Shaping a minibinder against endoribonuclease YbeY

The target is endoribonuclease YbeY from Eubacteriales, a member of a family that helps ribosomal RNA mature. Its site spans strands, loops and helices, and is rich in acidic side chains, with some hydrophobic ones among them.

Target sequence: MLEIYNADKESEKLIKKVYKAALKYFSQKDIFEVEIEIVDKDEIQSINKEARGVDAVTDVLSFPNLEIRKNLPVKKSDFPLDVDPDSGKLLLGETVMCMDKILEQSEEFGTTPEREAGYLFLHSLLHLFGYDHMEDDEKAEMREKEEEILKTIGLSR

The starting binder has 72 residues and meets the site with two helices and a loop: QNFSFSSPANKKEYRILLRLLAEVNVEIEIVRSESRRVRGSDSEEARQLRKELRSLLRKKRQIRRKIEAIVR

In silico complex, binder last:
């Protein structure tokens, strides 16, 4: 279940589509809650400074809640201390996105805003799933997974 | 996975860190419950709760990194 703040209708549709495609790719049941907030350049710069000590505008920030140490899929029983008693779901974490920065990057890279935003959210989502401490060969494998997922929803390069 | 402690001080620190982790999890539950109460509002309270959740997620990760540093 996604809790999406400050997104326009098209951004919300994109985020939901990417999320569903990723879950399908990994054969993962939707046992999660994920917080997603769209912010402006000033706000993401402030968050980046607070979280990482970097006083700069960035495109996306990720704040994982779970320590996932095995490949997906996972079950609620793998995280018995993290199940929310009210929702019965696992908080996966939070993604913060700056659409203005993403738009600038898409122009710079010659990609569409939809492709750039979709890729960046997916990349953040994989970090929330624990794919964030990888050697160079594992990074190449992760990029292959990202492209495979994006292809299933028409966002391939 | 099995792990061992290099000293009695590390065993004591591990127990303290587990207690701190449990406390942060309770704080996260409270913030999530309060966030559900104000969901859909564009209020200062709703924004502050999102900032508080973010801070708690960072604190939780720091505690987990300390636990990993003790486990060898």
């Amino acid at each position: 279940m996604l809790e999406i703040y400050n997104a326009d209708k098209e951004s919300e549709k994109l985020i939901k589509k990417v999320y569903k495609a990723a879950l399908k790719y990994f054969s993962q049941k939707d046992i999660f809650e994920v917080e997603i907030e769209i912010v402006d350049k000033d706000e993401i710069q402030s968050i980046n400074k607070e979280a990482r000590g970097v006083d700069a505008v960035t495109d996306v920030l990720s704040f994982p809640n779970l320590e996932i140490r095995k490949n997906l899929p996972v079950k609620k029983s793998d995280f018995p201390l993290d199940v929310d008693p009210d929702s019965g779901k696992l908080l996966l974490g939070e993604t913060v996105m700056c659409m203005d920065k993403i738009l600038e990057q898409s122009e710079e890279f010659g990609t569409t805003p939809e492709r750039e935003a979709g890729y960046l959210f997916l990349h953040s989502l994989l970090h929330l799933f624990g794919y964030d401490h990888m050697e160079d060969d594992e990074k190449a494998e992760m990029r292959e997974k990202e492209e495979e997922i994006l292809k299933t929803i028409g966002l391939s390069r | 996975q099995n792990f061992s402690f290099s000293s009695p001080a590390n065993k004591k620190e591990y127990r303290i860190l587990l207690r701190l982790l449990a406390e942060v999890n309770v704080e996260i539950e409270i913030v999530r419950s309060e966030s559900r109460r104000v969901r859909g509002s564009d209020s200062e309270e709703a924004r502050q709760l999102r900032k508080e959740l973010r801070s708690l997620l960072r604190k939780k990760r720091q505690i987990r990194r300390k636990i990993e540093a003790i486990v060898r």

All structures and outcomes here are computed by a model, and none is measured. Each design applies swaps to the incumbent, the best binder so far, and is compared with it. Swaps always refer to the binder, and the target's residues are identified as such.

Q: Binder Arg32 forms salt bridges with target Glu33 and Asp84, while binder Arg64 bridges to target Asp82 and hydrogen-bonds to the Asn65 backbone. What do R32K and R64K do?

A: The design is far less likely to bind, by the model, which cannot place it reliably. Lysine keeps the charge, but may not replace arginine's broad hydrogen-bonding group at one or both positions.

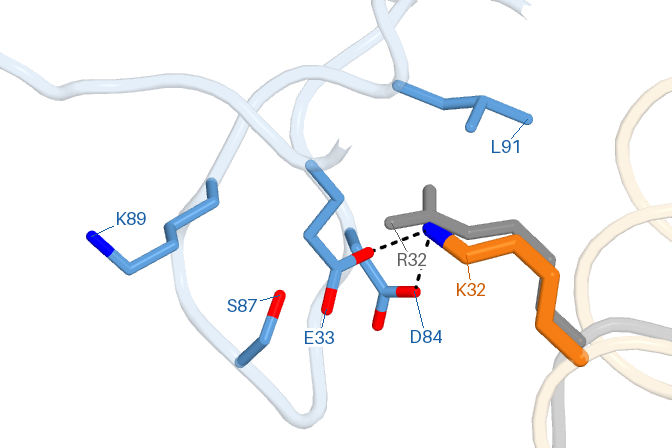
R32K near target Glu33, Asp84 and Leu91, with the old side chain gray, the new one orange and target residues blue. Each close-up shows one of several predicted models, with close polar atoms joined by dashes; the discussion ignores those that don't recur across predictions.

Q: Binder Arg58 hydrogen-bonds to the backbone of target Glu50 and Ala51 and rests on Phe63. Binder Glu68 pairs with target Arg69, close to Glu67. What follows from R58K and E68F?

A: The modelled interaction gets much weaker, and the binder shifts. Lys58 keeps only the bond to target Ala51, and Phe68 lies against target Arg69. Losing either the packing or the salt bridge could be responsible.

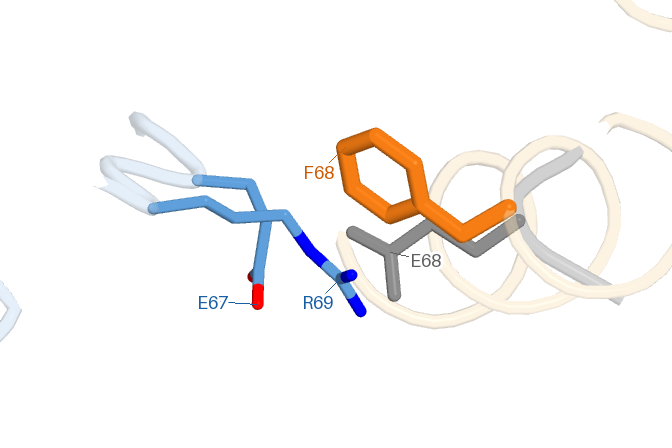
E68F in an overlay, beside target Glu67 and Arg69.

Q: Binder Ser33 grazes target Asp86, binder Arg39 pairs with target Glu3, and binder Arg64 with target Asp82. How do S33K, R39E and R64S fare?

A: The predicted effect is strongly negative, with no dependable placement. Glu39 would face the like charge of target Glu3, a plausible cause, though the other swaps may contribute.

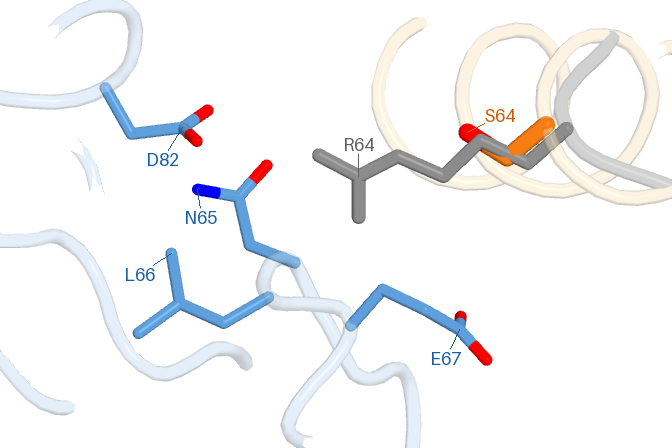
R64S in an overlay, near target Asn65, Glu67 and Asp82.

Q: Binder Arg58 touches target Glu50, Ala51 and Phe63. What does R58V do alone?

A: The design is predicted to bind more tightly and becomes the incumbent. Val58 gives up the backbone hydrogen bonds but still packs against target Phe63, suggesting that a compact hydrophobic group suits this patch. Binder Lys60 gains a bond to the target's Asn65 backbone, while binder Arg64 loses its salt bridge.

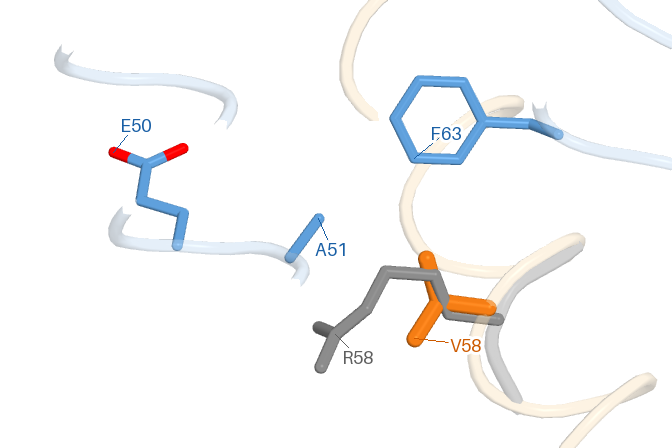
R58V beside target Glu50, Ala51 and Phe63.

Q: Binder Arg39, Arg47 and Arg50 pair with target Glu3, Glu43 and Glu37, respectively. What happens with R39Y, R47Q and R50E?

A: This is expected to be a far weaker binder, and its position is uncertain. The swaps remove positive charges and add a negative one, which probably suits the acidic surface poorly.

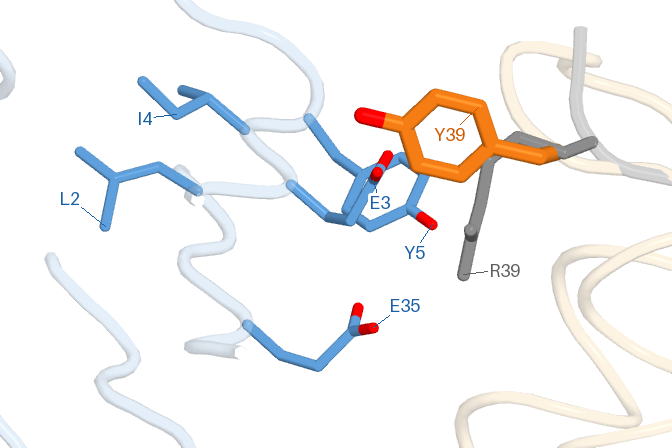
R39Y in an overlay, near target Glu3, Tyr5 and Glu35.

Q: Binder Arg39 pairs with target Glu3, binder Arg54 with target Glu37 and Glu94, and binder Arg61 with target Glu67 and Asp132. What about R39K, R54N and R61F?

A: The design is predicted to bind much more weakly. Lys39 keeps its salt bridge, and Phe61 moves onto target Arg52 and Phe63. Asn54 hydrogen-bonds to target Glu94 but loses both salt bridges and the packing on Ile47 and Phe63. That short, neutral side chain is a likely culprit, though it is not tested alone.

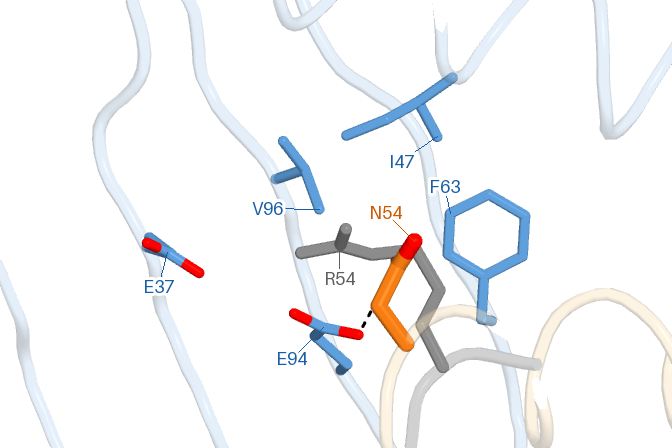
R54N among target Glu37, Ile47, Phe63 and Glu94.

Q: Binder Arg32 pairs with target Glu33 and, like binder Leu53, rests on target Leu91. Binder Arg54 bridges target Glu37 and Glu94. What do R32N, L53E and R54K bring?

A: Binding becomes far less likely, by the model. Lys54 preserves both salt bridges, but Asn32 hardly reaches the target and Glu53 sits near target Glu35 and Glu94. Charge repulsion and the uncovering of target Leu91 may both cost.

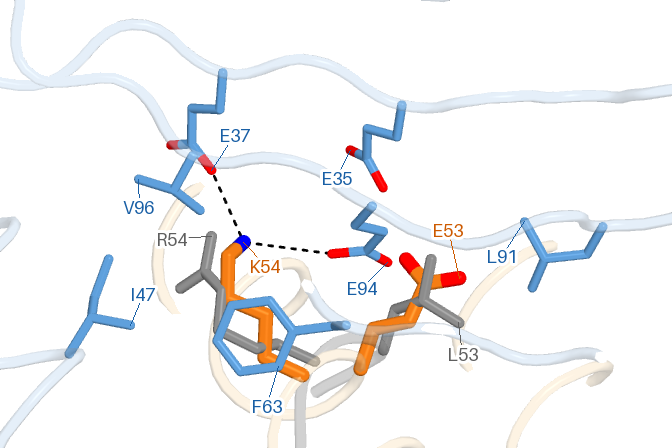
R54K and L53E near target Glu35, Glu37, Leu91 and Glu94.

Q: Binder Asn25 brushes target Leu81 and Asp82, and binder Arg64 now just leans on target Glu67. What comes of N25T and R64F?

A: The modelled interaction gets stronger, and both swaps join the incumbent. Thr25 settles against target Asp82, and Phe64 against target Glu67. With the arginine's salt bridge already gone, a flat ring may pack better at little cost, but the credit cannot be divided.

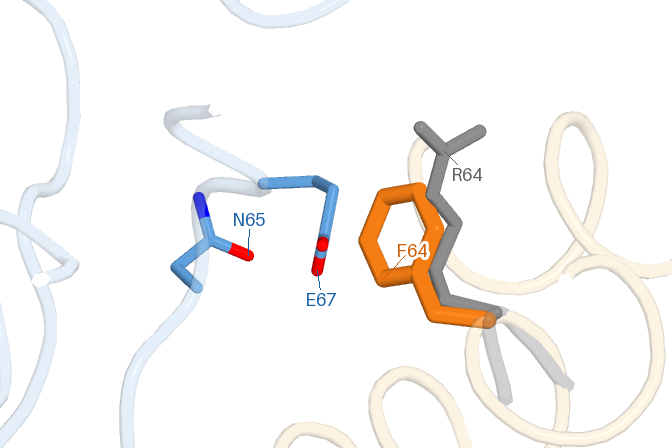
R64F beside target Asn65 and Glu67.

Q: Binder Glu29 rests on target Pro85, while binder Ser35 and Ser55 make no lasting contact. How do E29L, S35H and S55M fare?

A: The design is expected to be a stronger binder and takes over as incumbent. Leu29 packs against target Asp84, His35 against target Tyr5, and Met55 against target Glu50. Binder Arg32 also gains salt bridges to target Glu3 and Glu35. The added packing may help, as may removing a negative charge beside an acidic loop.

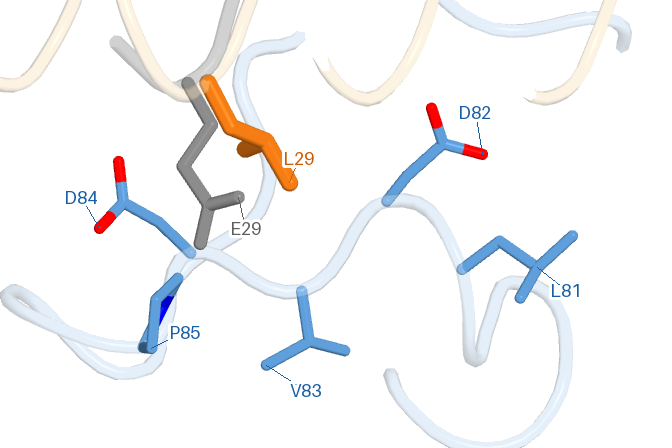
E29L along the target segment from Leu81 to Pro85.

Q: Binder Arg65 has no regular partner, and binder Glu68 lies between attractive target Arg69 and repulsive target Glu67. What do R65E and E68R do?

A: The predicted effect is neutral, so the incumbent stays. Glu65 finds no partner either, and Arg68 pairs with target Glu67, apparently trading one salt bridge for another.

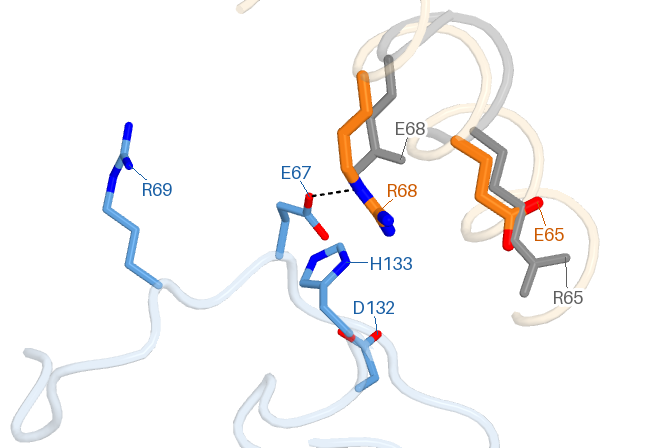
E68R and R65E near target Glu67, Arg69, Asp132 and His133.

Q: Binder Arg36 bridges target Glu33, Asp84 and Asp86, and binder Leu57 packs against target Phe63 and Asn65. What follows from R36L and L57D?

A: The modelled interaction gets far weaker. Leu36 only skims target Asp84, and Asp57 keeps target Asn65 but leaves Phe63. Abandoning the acidic cluster could explain this, as could placing a charge beside a hydrophobic patch.

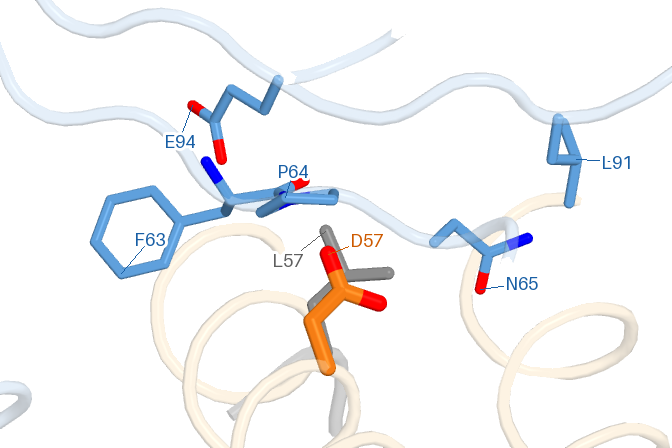
L57D near target Phe63, Asn65, Leu91 and Glu94.

Q: Binder Lys12 makes no lasting contact, and binder Arg39 pairs with target Glu3. What happens with K12A and R39K?

A: The design is predicted to bind about as tightly. Ala12 stays clear of the target and Lys39 keeps the salt bridge, so either positive side chain seems to serve.

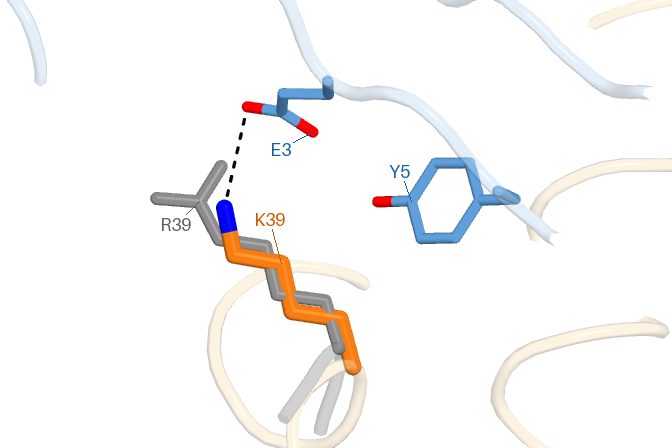
R39K beside target Glu3 and Tyr5.

Q: Binder Glu68 pairs with target Arg69, near Glu67. What does E68R do by itself?

A: The modelled interaction holds level. Arg68 bridges to target Glu67 and hydrogen-bonds to His133, which perhaps only offsets the lost pairing.

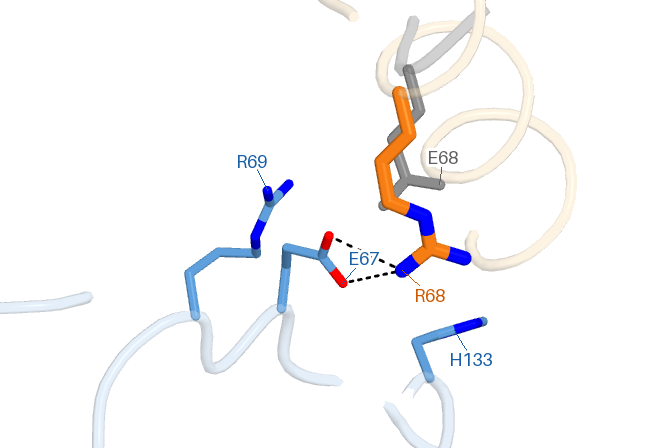
E68R near target Glu67, Arg69 and His133.

Q: Binder Pro8 has no regular partner, binder Arg39 pairs with target Glu3, and binder Arg61 with target Glu67 and Asp132. What about P8A, R39K and R61S?

A: The design is about as likely to bind, by the model. Ala8 has no partner, Lys39 keeps its own, and Ser61 merely grazes target Pro64. The salt bridges at position 61 therefore look dispensable.

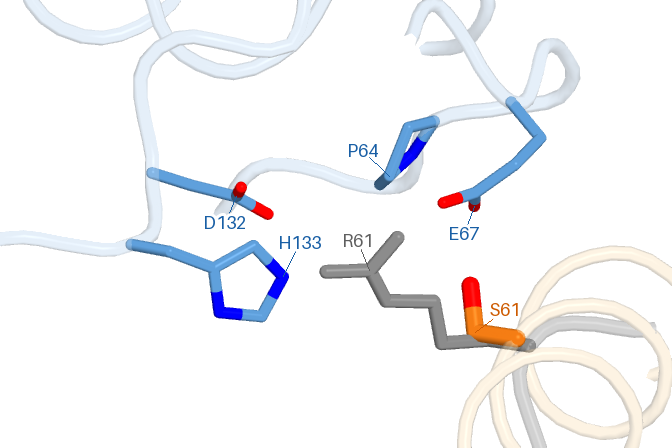
R61S near target Pro64, Glu67 and Asp132.

Q: Binder Leu29 rests on target Asp84. What does L29F bring?

A: The predicted effect is negligible. Phe29 spreads across target Asp82 to Pro85, but binder Thr25 loses its packing and binder Val58 leaves target Ala51. The gains and losses may cancel.

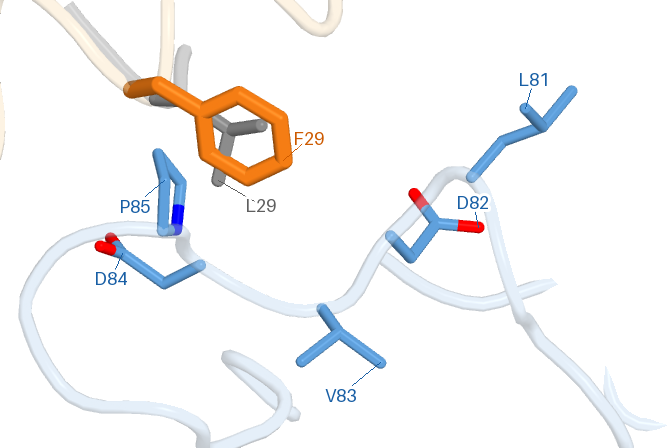
L29F along target Leu81 to Pro85.

Q: Binder Arg39 pairs with target Glu3, and binder Glu68 with target Arg69. How do R39K and E68R fare together?

A: This is expected to be a comparable binder. Lys39 holds its salt bridge, while Arg68 attracts target Glu67 but nears Arg69. Either charge at position 68 seems to meet both attraction and repulsion.

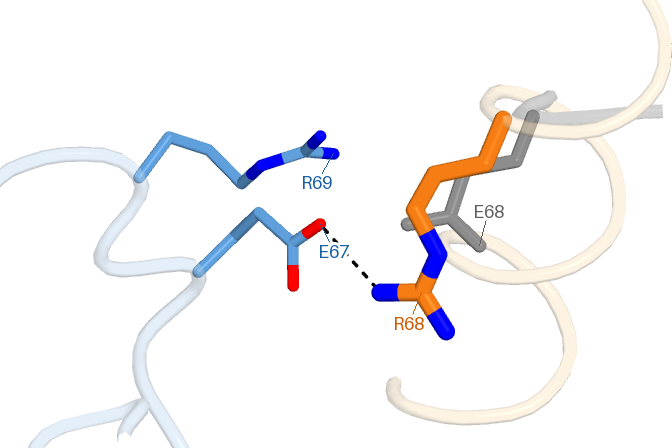
E68R beside target Glu67 and Arg69.

Q: Binder Arg15 makes no lasting contact, binder Arg61 bridges target Glu67 and Asp132, and binder Glu68 pairs with target Arg69. What comes of R15V, R61S and E68R?

A: Predicted binding is essentially unchanged. Val15 stays off the target, Ser61 brushes target Pro64, and Arg68 engages target Glu67 and His133. This edge of the interface appears tolerant.

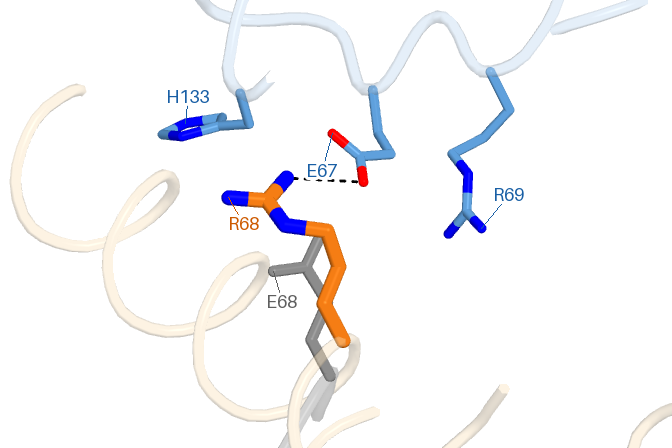
E68R with target Glu67, Arg69 and His133.

Q: Binder Ala22 has no regular partner. What does A22R do?

A: The modelled interaction stays much the same. Arg22 reaches target Leu81 but forms no salt bridge, and this peripheral touch seems to add little.

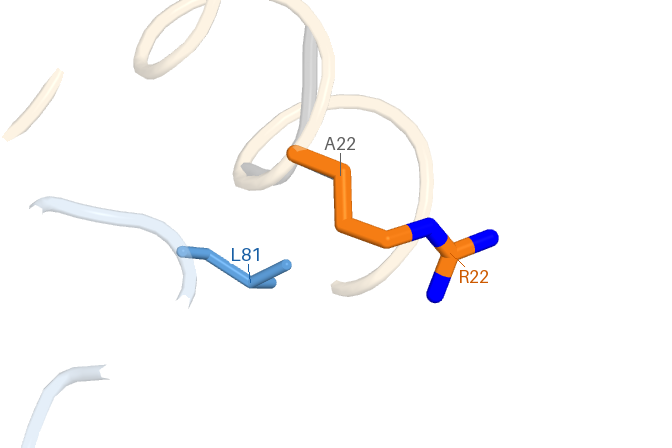
A22R beside target Leu81.

Q: Neither binder Ser43 nor binder Ile70 steadily touches the target. What follows from S43E and I70V?

A: The predicted effect is again neutral, probably because both new side chains also remain outside the interface. The incumbent stays.

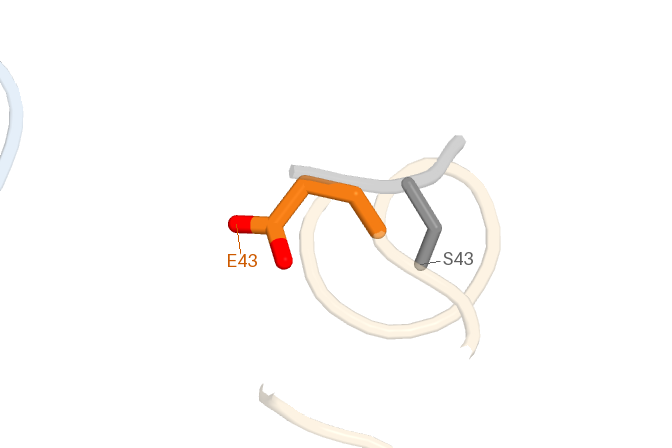
S43E, with no target residue near enough to draw.

The best design overall carries N25T, E29L, S35H, S55M, R58V and R64F. It is predicted to bind far more tightly than the starting binder, with a confidently modelled interface.

Final sequence: QNFSFSSPANKKEYRILLRLLAEVTVEILIVRSEHRRVRGSDSEEARQLRKELRMLLVKKRQIFRKIEAIVR

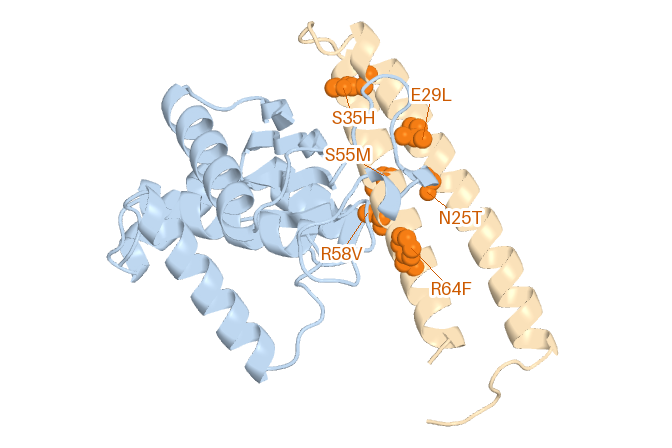
The final complex, with the target pale blue, the binder pale orange and side chains that differ from the start as orange spheres.

For this target, the predictions favor positive side chains facing its acidic clusters. Binder Arg32 and Arg36 serve target Glu33 and the neighboring acids, binder Arg50 and Arg54 serve target Glu37, with the latter also reaching Glu94, and binder Lys60 meets target Asp82. Binder position 39 takes arginine or lysine opposite target Glu3.

They also favor hydrophobic packing between those charges: binder Leu53 on target Leu91, and binder Leu57 and Val58 on target Phe63. Only the valine's benefit is shown in isolation. Binder Thr25, Leu29, His35, Met55 and Phe64 add packing around this core and are favored in groups. Position 29 also accepts phenylalanine, position 61 serine and position 68 arginine.

The predictions argue against acidic residues at binder positions 39, 50, 53 and 57, and against removing the charge at 32, 36 or 54, although each warning rests on combined swaps. Extra contacts at the rim do not by themselves improve predicted binding.